# An antibody Fv against a Bacteroidales four-helix bundle

An aspartate at the end of a helix stood out in this site, held in a salt bridge by the starting antibody and lying near a stretch of leucine and aromatic side chains. The target was a four-helix bundle protein from Bacteroidales, possibly a single domain of it, and the binder was an antibody Fv. All structures and changes in binding described here were computed, and none was measured.

Target sequence: MNSEKFATADFVNKLSIALKECNETLYWLNILHDTEYVSKEQYDSMNTDCQELLALLIASIKTTKQNKEIK

Starting design: VH: EVQLVESGGGLVKPGGSLKLSCTASGFYFSGSDMSWVRQTPEKRLEWVAFIKYDGSEKYYPDTVKGRFTISRDNAENTLYLQMSSLKSEDTAIYYCARNWINNPYYWGLGTTLTVSS VL: DIQMTQSPSSLSASLGGRVTITCKASQDIGYNLAWYQHKPGKGPRLLIHYAILSVPGIPSRFSGSGSGRDYSFSISNLEPEDVATYYCLQNHKGYSFGAGTKLELK

Modelled complex:
């Protein structure tokens, strides 16, 4: 029980770190795009992938917290 | 330095037409999705148009659909809003905005449209 | 269209205090919510995107929370420069702004 609680909290923490890094990646992609360091095609591909990952990470954190509350 | 400079606002009678322009500099305009957003006299913010970087997709709320047309000239780094059949409720400050992650992010200072008899 | 109900319409709070502003969407918007600060004579400033993520460079005293239809925005350790009108924006289907919350300091 205590080890499962710590594993769930650790999982949420790791997802939150990934979320922060994804947010920073989106910010840096904007800068690289605005300075034309990446092509429009590269920007669109990476930006879309990062936004999808951001959405998945938020949903995973929500689901993990809800499952803990139900149990 | 990012700059968005709106122009073309003025006083128009109901039923009239007006075209707004927005000249952009300091960012990759032809790779950027753009929006027009207006602020009413009551200080409400209302989105009025969206256009993809290449002009392939355009979106409008029902309140202006059929009356407003967003367009862009990527060679001139200019965004446009053609407005027709203007109503008094279209009176507002109109902002040009560059989107980031589907949100208006860089904003101009606005140009004022007054629709009055 | 998705309607955003923002409350309160105005707030008065003390320096160093904490305030919370809420927005309720007419349907689930899946974290597709942003918070803006708007000061006279300037364009709005994006503070929070995706409901909970601060734009890099925004002070940590600005925060967002919520999910589904119910979202909150908080400012802690209020400073004089926080006097502004704050708006939520949904970008799930089109764009809809909340009516705004005018923040004043006592």

Residues are numbered sequentially along each chain, not by an antibody scheme, and binder residues are marked heavy or light. Each variant was compared with its parent, the best design up to that point.

## The base of CDR-H3 and the CDR-L2 edge

Heavy R98->K changed a CDR-H3 arginine that made a salt bridge with target D34 and a hydrogen bond to target N30. Predicted binding was greatly improved, and the variant became the parent. Lysine kept these interactions. Heavy F27 and Y106 now packed against D34, and heavy Y28 formed a backbone-to-backbone hydrogen bond with it, although heavy I101 lost contact with target L26. The slimmer cation may have let its neighbors close around the aspartate.

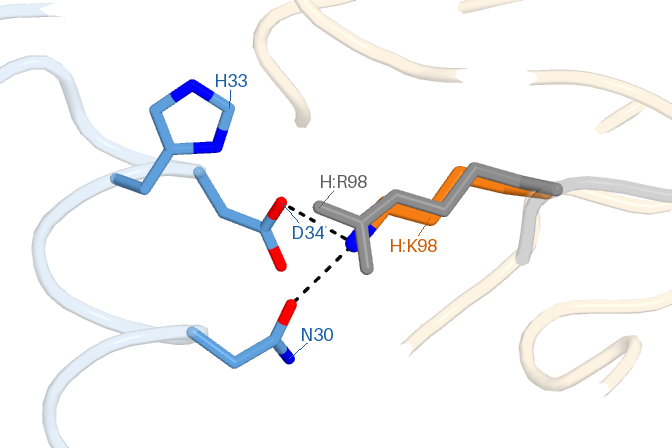
Heavy R98->K beside target N30, H33 and D34, with the old side chain gray, the new one orange and target residues blue. Only one of the repeated predictions is pictured each time, with dashes for its possible hydrogen bonds; some don't hold up in repeat predictions, and the text doesn't count them.

In CDR-L2, light P56->Y replaced a proline resting on target E24 and Y27. The mutation was computed to be strongly favorable and was carried forward, giving a parent with heavy K98 and light Y56. Tyrosine retained the proline's partners and also reached target W28, while heavy I101 regained L26. A large ring probably covered this aromatic patch more fully than proline could.

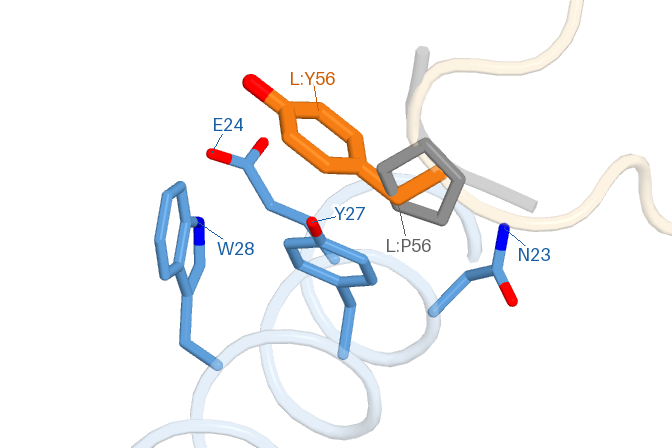
Light P56->Y with target N23, E24, Y27 and W28.

## The heavy-chain loops around target H33 and D34

Heavy S32->N altered a CDR-H1 serine that only grazed target H33. Predicted binding was essentially unchanged, so the parent was retained. Asparagine brushed H33 and target D34, and the backbone hydrogen bond from heavy G31 to H33 disappeared. The position seemed too peripheral for an exchange of small polar residues to matter.

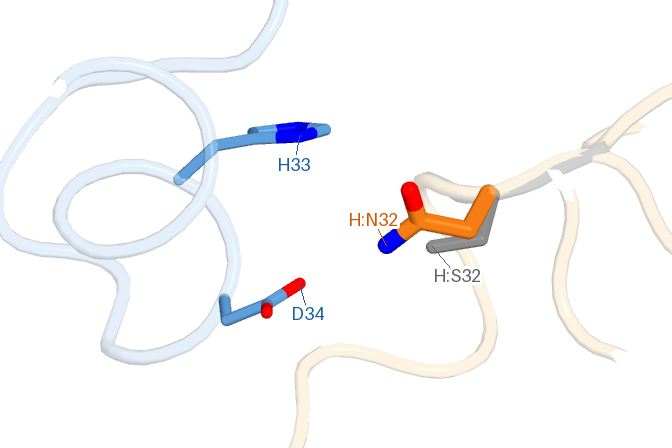
Heavy S32->N near target H33 and D34.

The CDR-H3 tryptophan changed by heavy W100->H lay across target L26, Y27 and N30. This substitution reduced predicted binding. Histidine packed on N30 and target D34 and hydrogen-bonded to the latter, but no longer covered L26 or Y27. Heavy K98 also lost its hydrogen bond to N30, as did heavy Y106 to N30 and D34. The new polar contact apparently could not compensate for the lost nonpolar surface and the disturbed network.

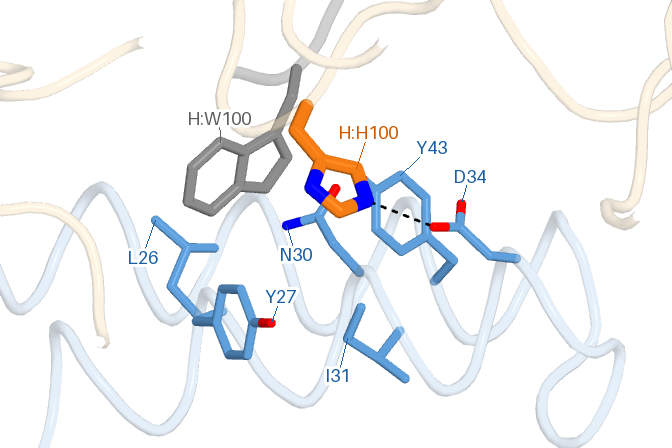
Heavy W100->H among target L26, Y27, N30, I31, D34 and Y43.

Heavy G31->D added an acidic side chain where the backbone hydrogen-bonded to target H33 and K40. Predicted binding fell sharply. Aspartate packed against these residues and hydrogen-bonded to H33, but the backbone bonds were gone and no salt bridge to K40 formed. Heavy Y28 lost its packing and backbone bond with target D34, and heavy Y106 its bond to target N30. Glycine likely allowed a close approach of the loop that aspartate obstructed.

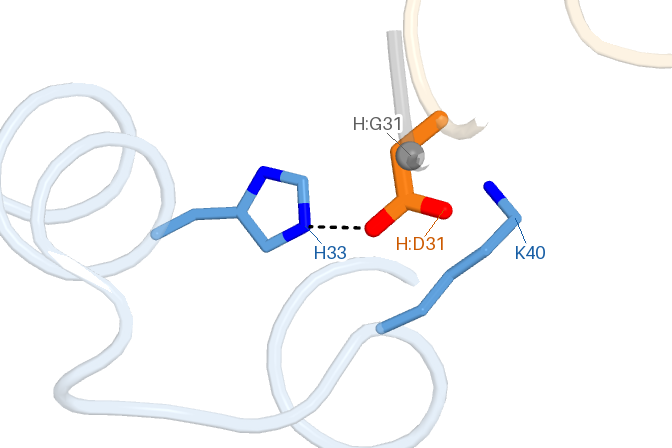
Heavy G31->D with target H33 and K40.

## The patch at target E24, Y27 and W28

Light Y56->D exchanged the ring lying on target E24, Y27 and W28 for a short acid. The change was computed to be highly unfavorable. The variant could not be placed reliably on the target, so its contacts were unknown. Loss of aromatic packing and repulsion from E24 were plausible causes.

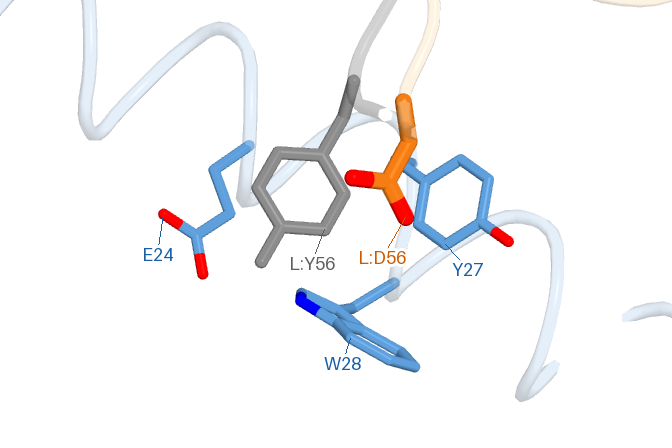
Light Y56->D, with the variant laid onto the parent's pose, beside target E24, Y27 and W28.

Light Y56->F removed only the hydroxyl from the same tyrosine. Predicted binding stayed about level, and the parent kept its tyrosine. Phenylalanine packed on the same target residues. Set beside the proline and aspartate results, this suggested that the ring supplied the benefit and the hydroxyl was dispensable.

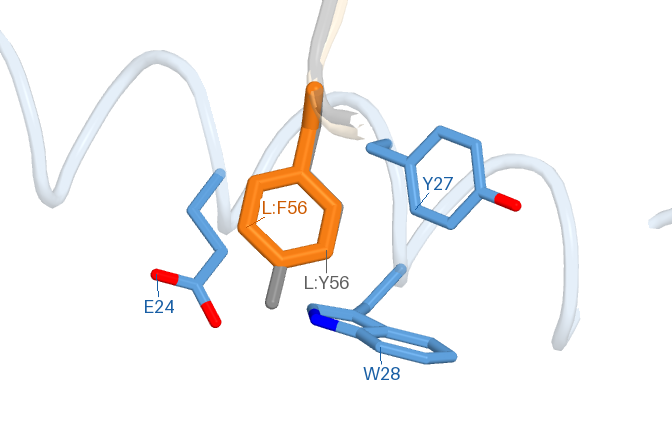
Light Y56->F against target E24, Y27 and W28.

## The rim near target K40 and the surroundings of D34

In CDR-H2, heavy Y53->K replaced a tyrosine packed against target K40. A large reduction in predicted binding followed. The new lysine formed a salt bridge with target D44 but sat close to the like charge of K40, and heavy G31 lost its backbone bond to K40. Repulsion and the loss of ring packing probably outweighed the new ion pair.

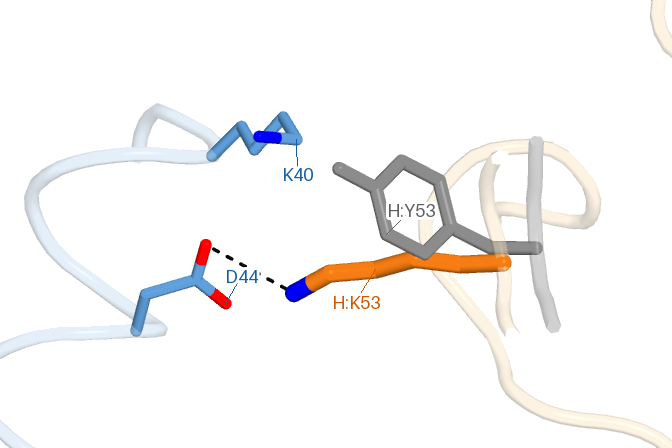
Heavy Y53->K with target K40 and D44.

Heavy Y28->H changed a CDR-H1 residue that packed on target H33, D34 and E36 and shared a backbone hydrogen bond with D34. There was no appreciable change in predicted binding, and the mutation was not kept. Histidine preserved the backbone bond and the packing on H33 and E36, though not on D34. It gained a hydrogen bond to H33 as heavy G31 lost its own. Either ring seemed adequate, perhaps because the main chain made much of the interaction.

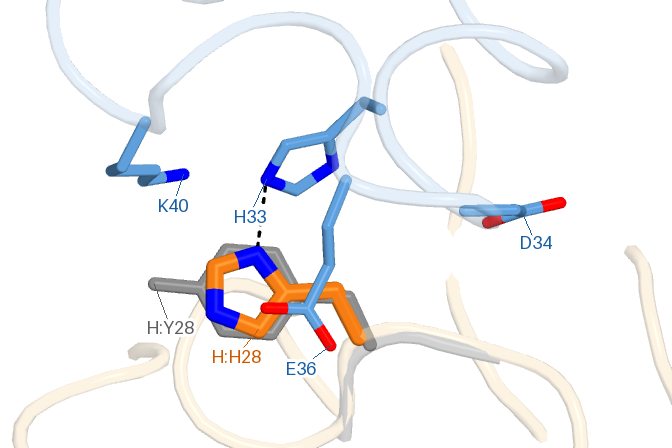
Heavy Y28->H near target H33, D34, E36 and K40.

Heavy K98->R restored the original arginine in place of the lysine bonded to target N30 and D34. With light Y56 present, the reversion was computed to be strongly unfavorable. Arginine again made the hydrogen bond and salt bridge, but heavy Y106 no longer packed on D34, nor light Y50 on target L54. Lysine was thus preferred in both backgrounds, probably for its fit, since the charge was the same.

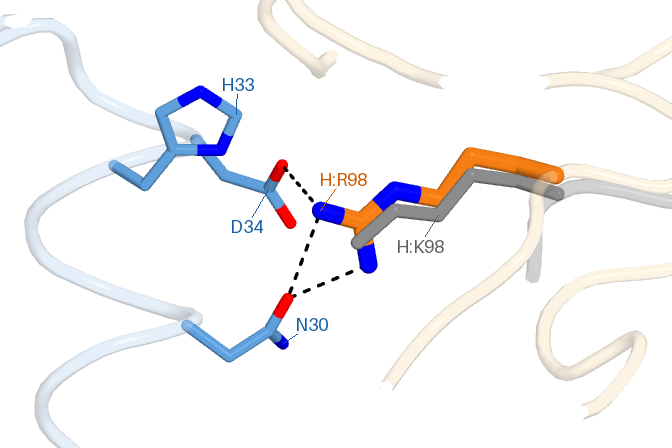
Heavy K98->R with target N30, H33 and D34.

Heavy F27->L put a branched aliphatic side chain in place of a ring packed against target D34. Predicted binding was reduced. Leucine made only glancing contact with D34, which suggested that it lacked the reach or flat face needed to fill this space.

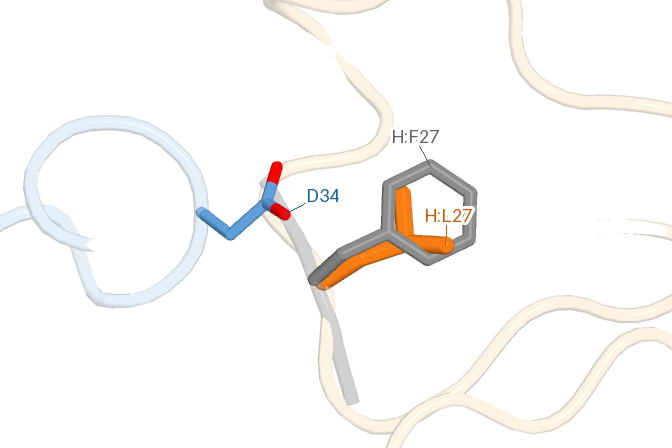
Heavy F27->L beside target D34.

## The central helical surface

Light V55->Q altered a CDR-L2 valine with no consistent target contact. The mutation was computed to be unfavorable. Glutamine just reached target Y27, while heavy W100 lost its packing on that residue. The longer polar side chain may have unsettled the meeting of the heavy and light chains over Y27.

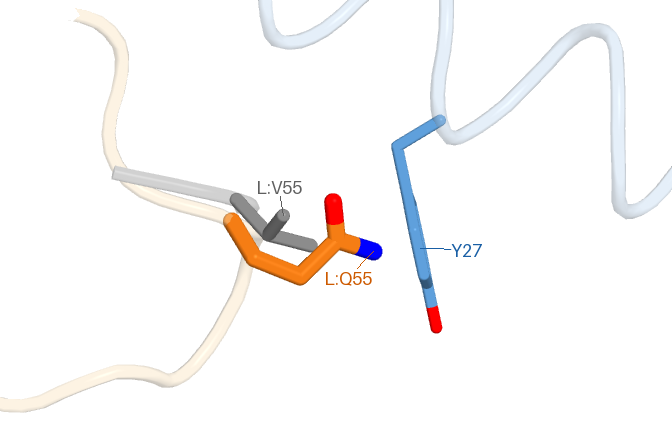
Light V55->Q near target Y27.

Heavy W100->F placed a smaller, nonpolar ring at the position covering target L26, Y27 and N30. This greatly reduced predicted binding. Phenylalanine touched the same residues, but heavy Y106 lost its bond to N30 and its packing on target D34, and light Y50 lost contact with target L54. Since histidine had also disturbed Y106, the full indole probably helped position neighboring side chains. The contacts did not explain why phenylalanine fared worse than histidine.

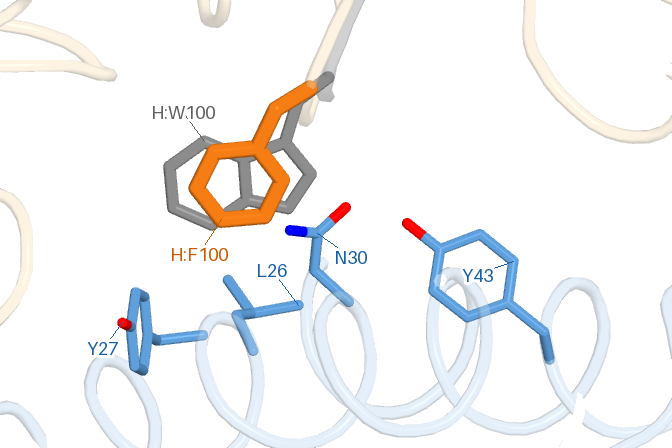
Heavy W100->F with target L26, Y27, N30 and Y43.

Light L53->W enlarged a CDR-L2 leucine nestled among target L19, N23 and L54. Predicted binding was severely reduced, and the modelled complex was too uncertain for contacts to be assigned. The indole may have been too bulky for a space that leucine already filled.

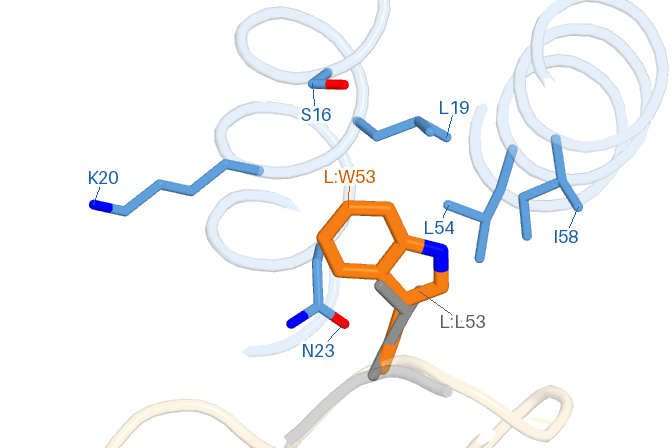
Light L53->W among target S16, L19, K20, N23, L54 and I58.

## The heavy-chain margins

In CDR-H3, heavy N102->F replaced an asparagine that lightly touched target Q51. The substitution was computed to be unfavorable. Phenylalanine made no closer contact, while heavy I101 lost its packing on Q51 and light Y50 its packing on target L54. The ring seemingly shifted its neighbors without finding a surface of its own.

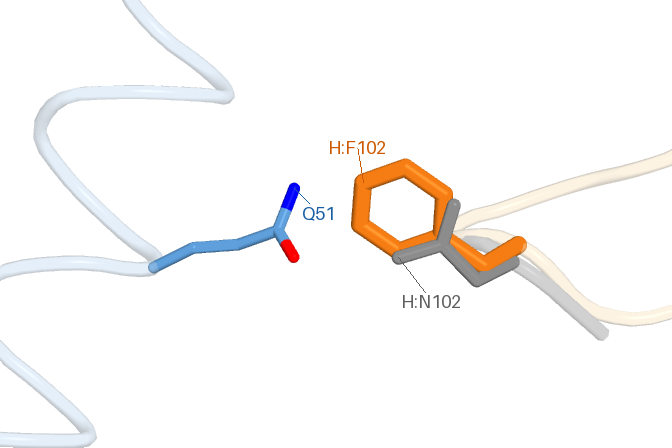
Heavy N102->F beside target Q51.

Heavy F27->Q introduced a flexible amide where the ring lay against target D34. Predicted binding declined. Glutamine packed on target E36 instead. The backbone bonds from heavy Y28 to D34 and heavy G31 to target H33 were lost, along with the packing of heavy Y106 on D34. Together with the leucine variant, this suggested that phenylalanine's shape mattered for seating CDR-H1 against the aspartate.

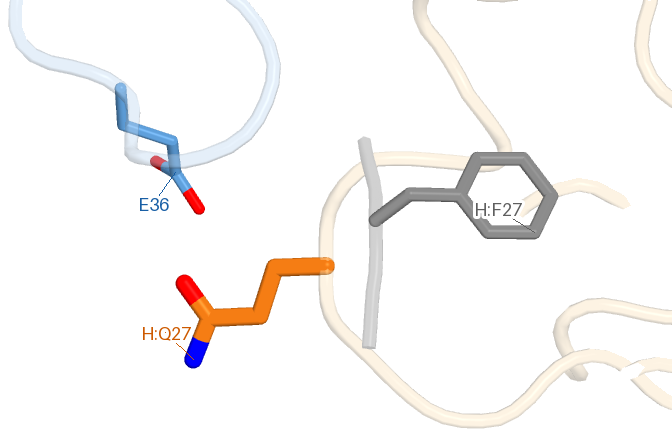
Heavy F27->Q near target E36, with the parent laid onto the variant's pose.

## The resulting design and the preferences of the site

The best design carried heavy R98->K and light P56->Y. Its predicted binding was greatly improved over the start, and its modelled interface was of moderate confidence.

Final design: VH: EVQLVESGGGLVKPGGSLKLSCTASGFYFSGSDMSWVRQTPEKRLEWVAFIKYDGSEKYYPDTVKGRFTISRDNAENTLYLQMSSLKSEDTAIYYCAKNWINNPYYWGLGTTLTVSS VL: DIQMTQSPSSLSASLGGRVTITCKASQDIGYNLAWYQHKPGKGPRLLIHYAILSVYGIPSRFSGSGSGRDYSFSISNLEPEDVATYYCLQNHKGYSFGAGTKLELK

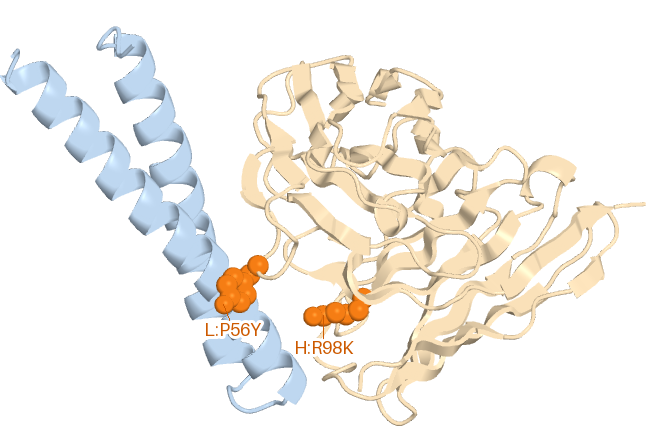
The whole final complex, with the target pale blue, the binder pale orange and side chains that differ from the start shown as orange spheres.

At target N30 and D34, the predictions favored lysine over arginine at heavy 98, surrounded by heavy F27 and Y106. They favored tryptophan at heavy 100 across target L26 and Y27, and an aromatic ring, tyrosine or phenylalanine, at light 56 over target E24, Y27 and W28. Near target H33 and K40, they preferred glycine at heavy 31 and tyrosine at heavy 53, while heavy 28 accepted tyrosine or histidine and heavy 32 serine or asparagine. Light L53 suited the space among target L19, N23 and L54. Heavy I101 and light Y31, H49, Y50, I52 and S54 also made contact but were never varied.

The predictions disfavored an acid at light 56 or heavy 31, a cation beside target K40, smaller rings at heavy 100, loss of the ring at heavy 27, and the bulkier residues tried at light 53, light 55 and heavy 102. Across the site, they favored close packing that preserved neighboring interactions over a new hydrogen bond or salt bridge gained at their expense.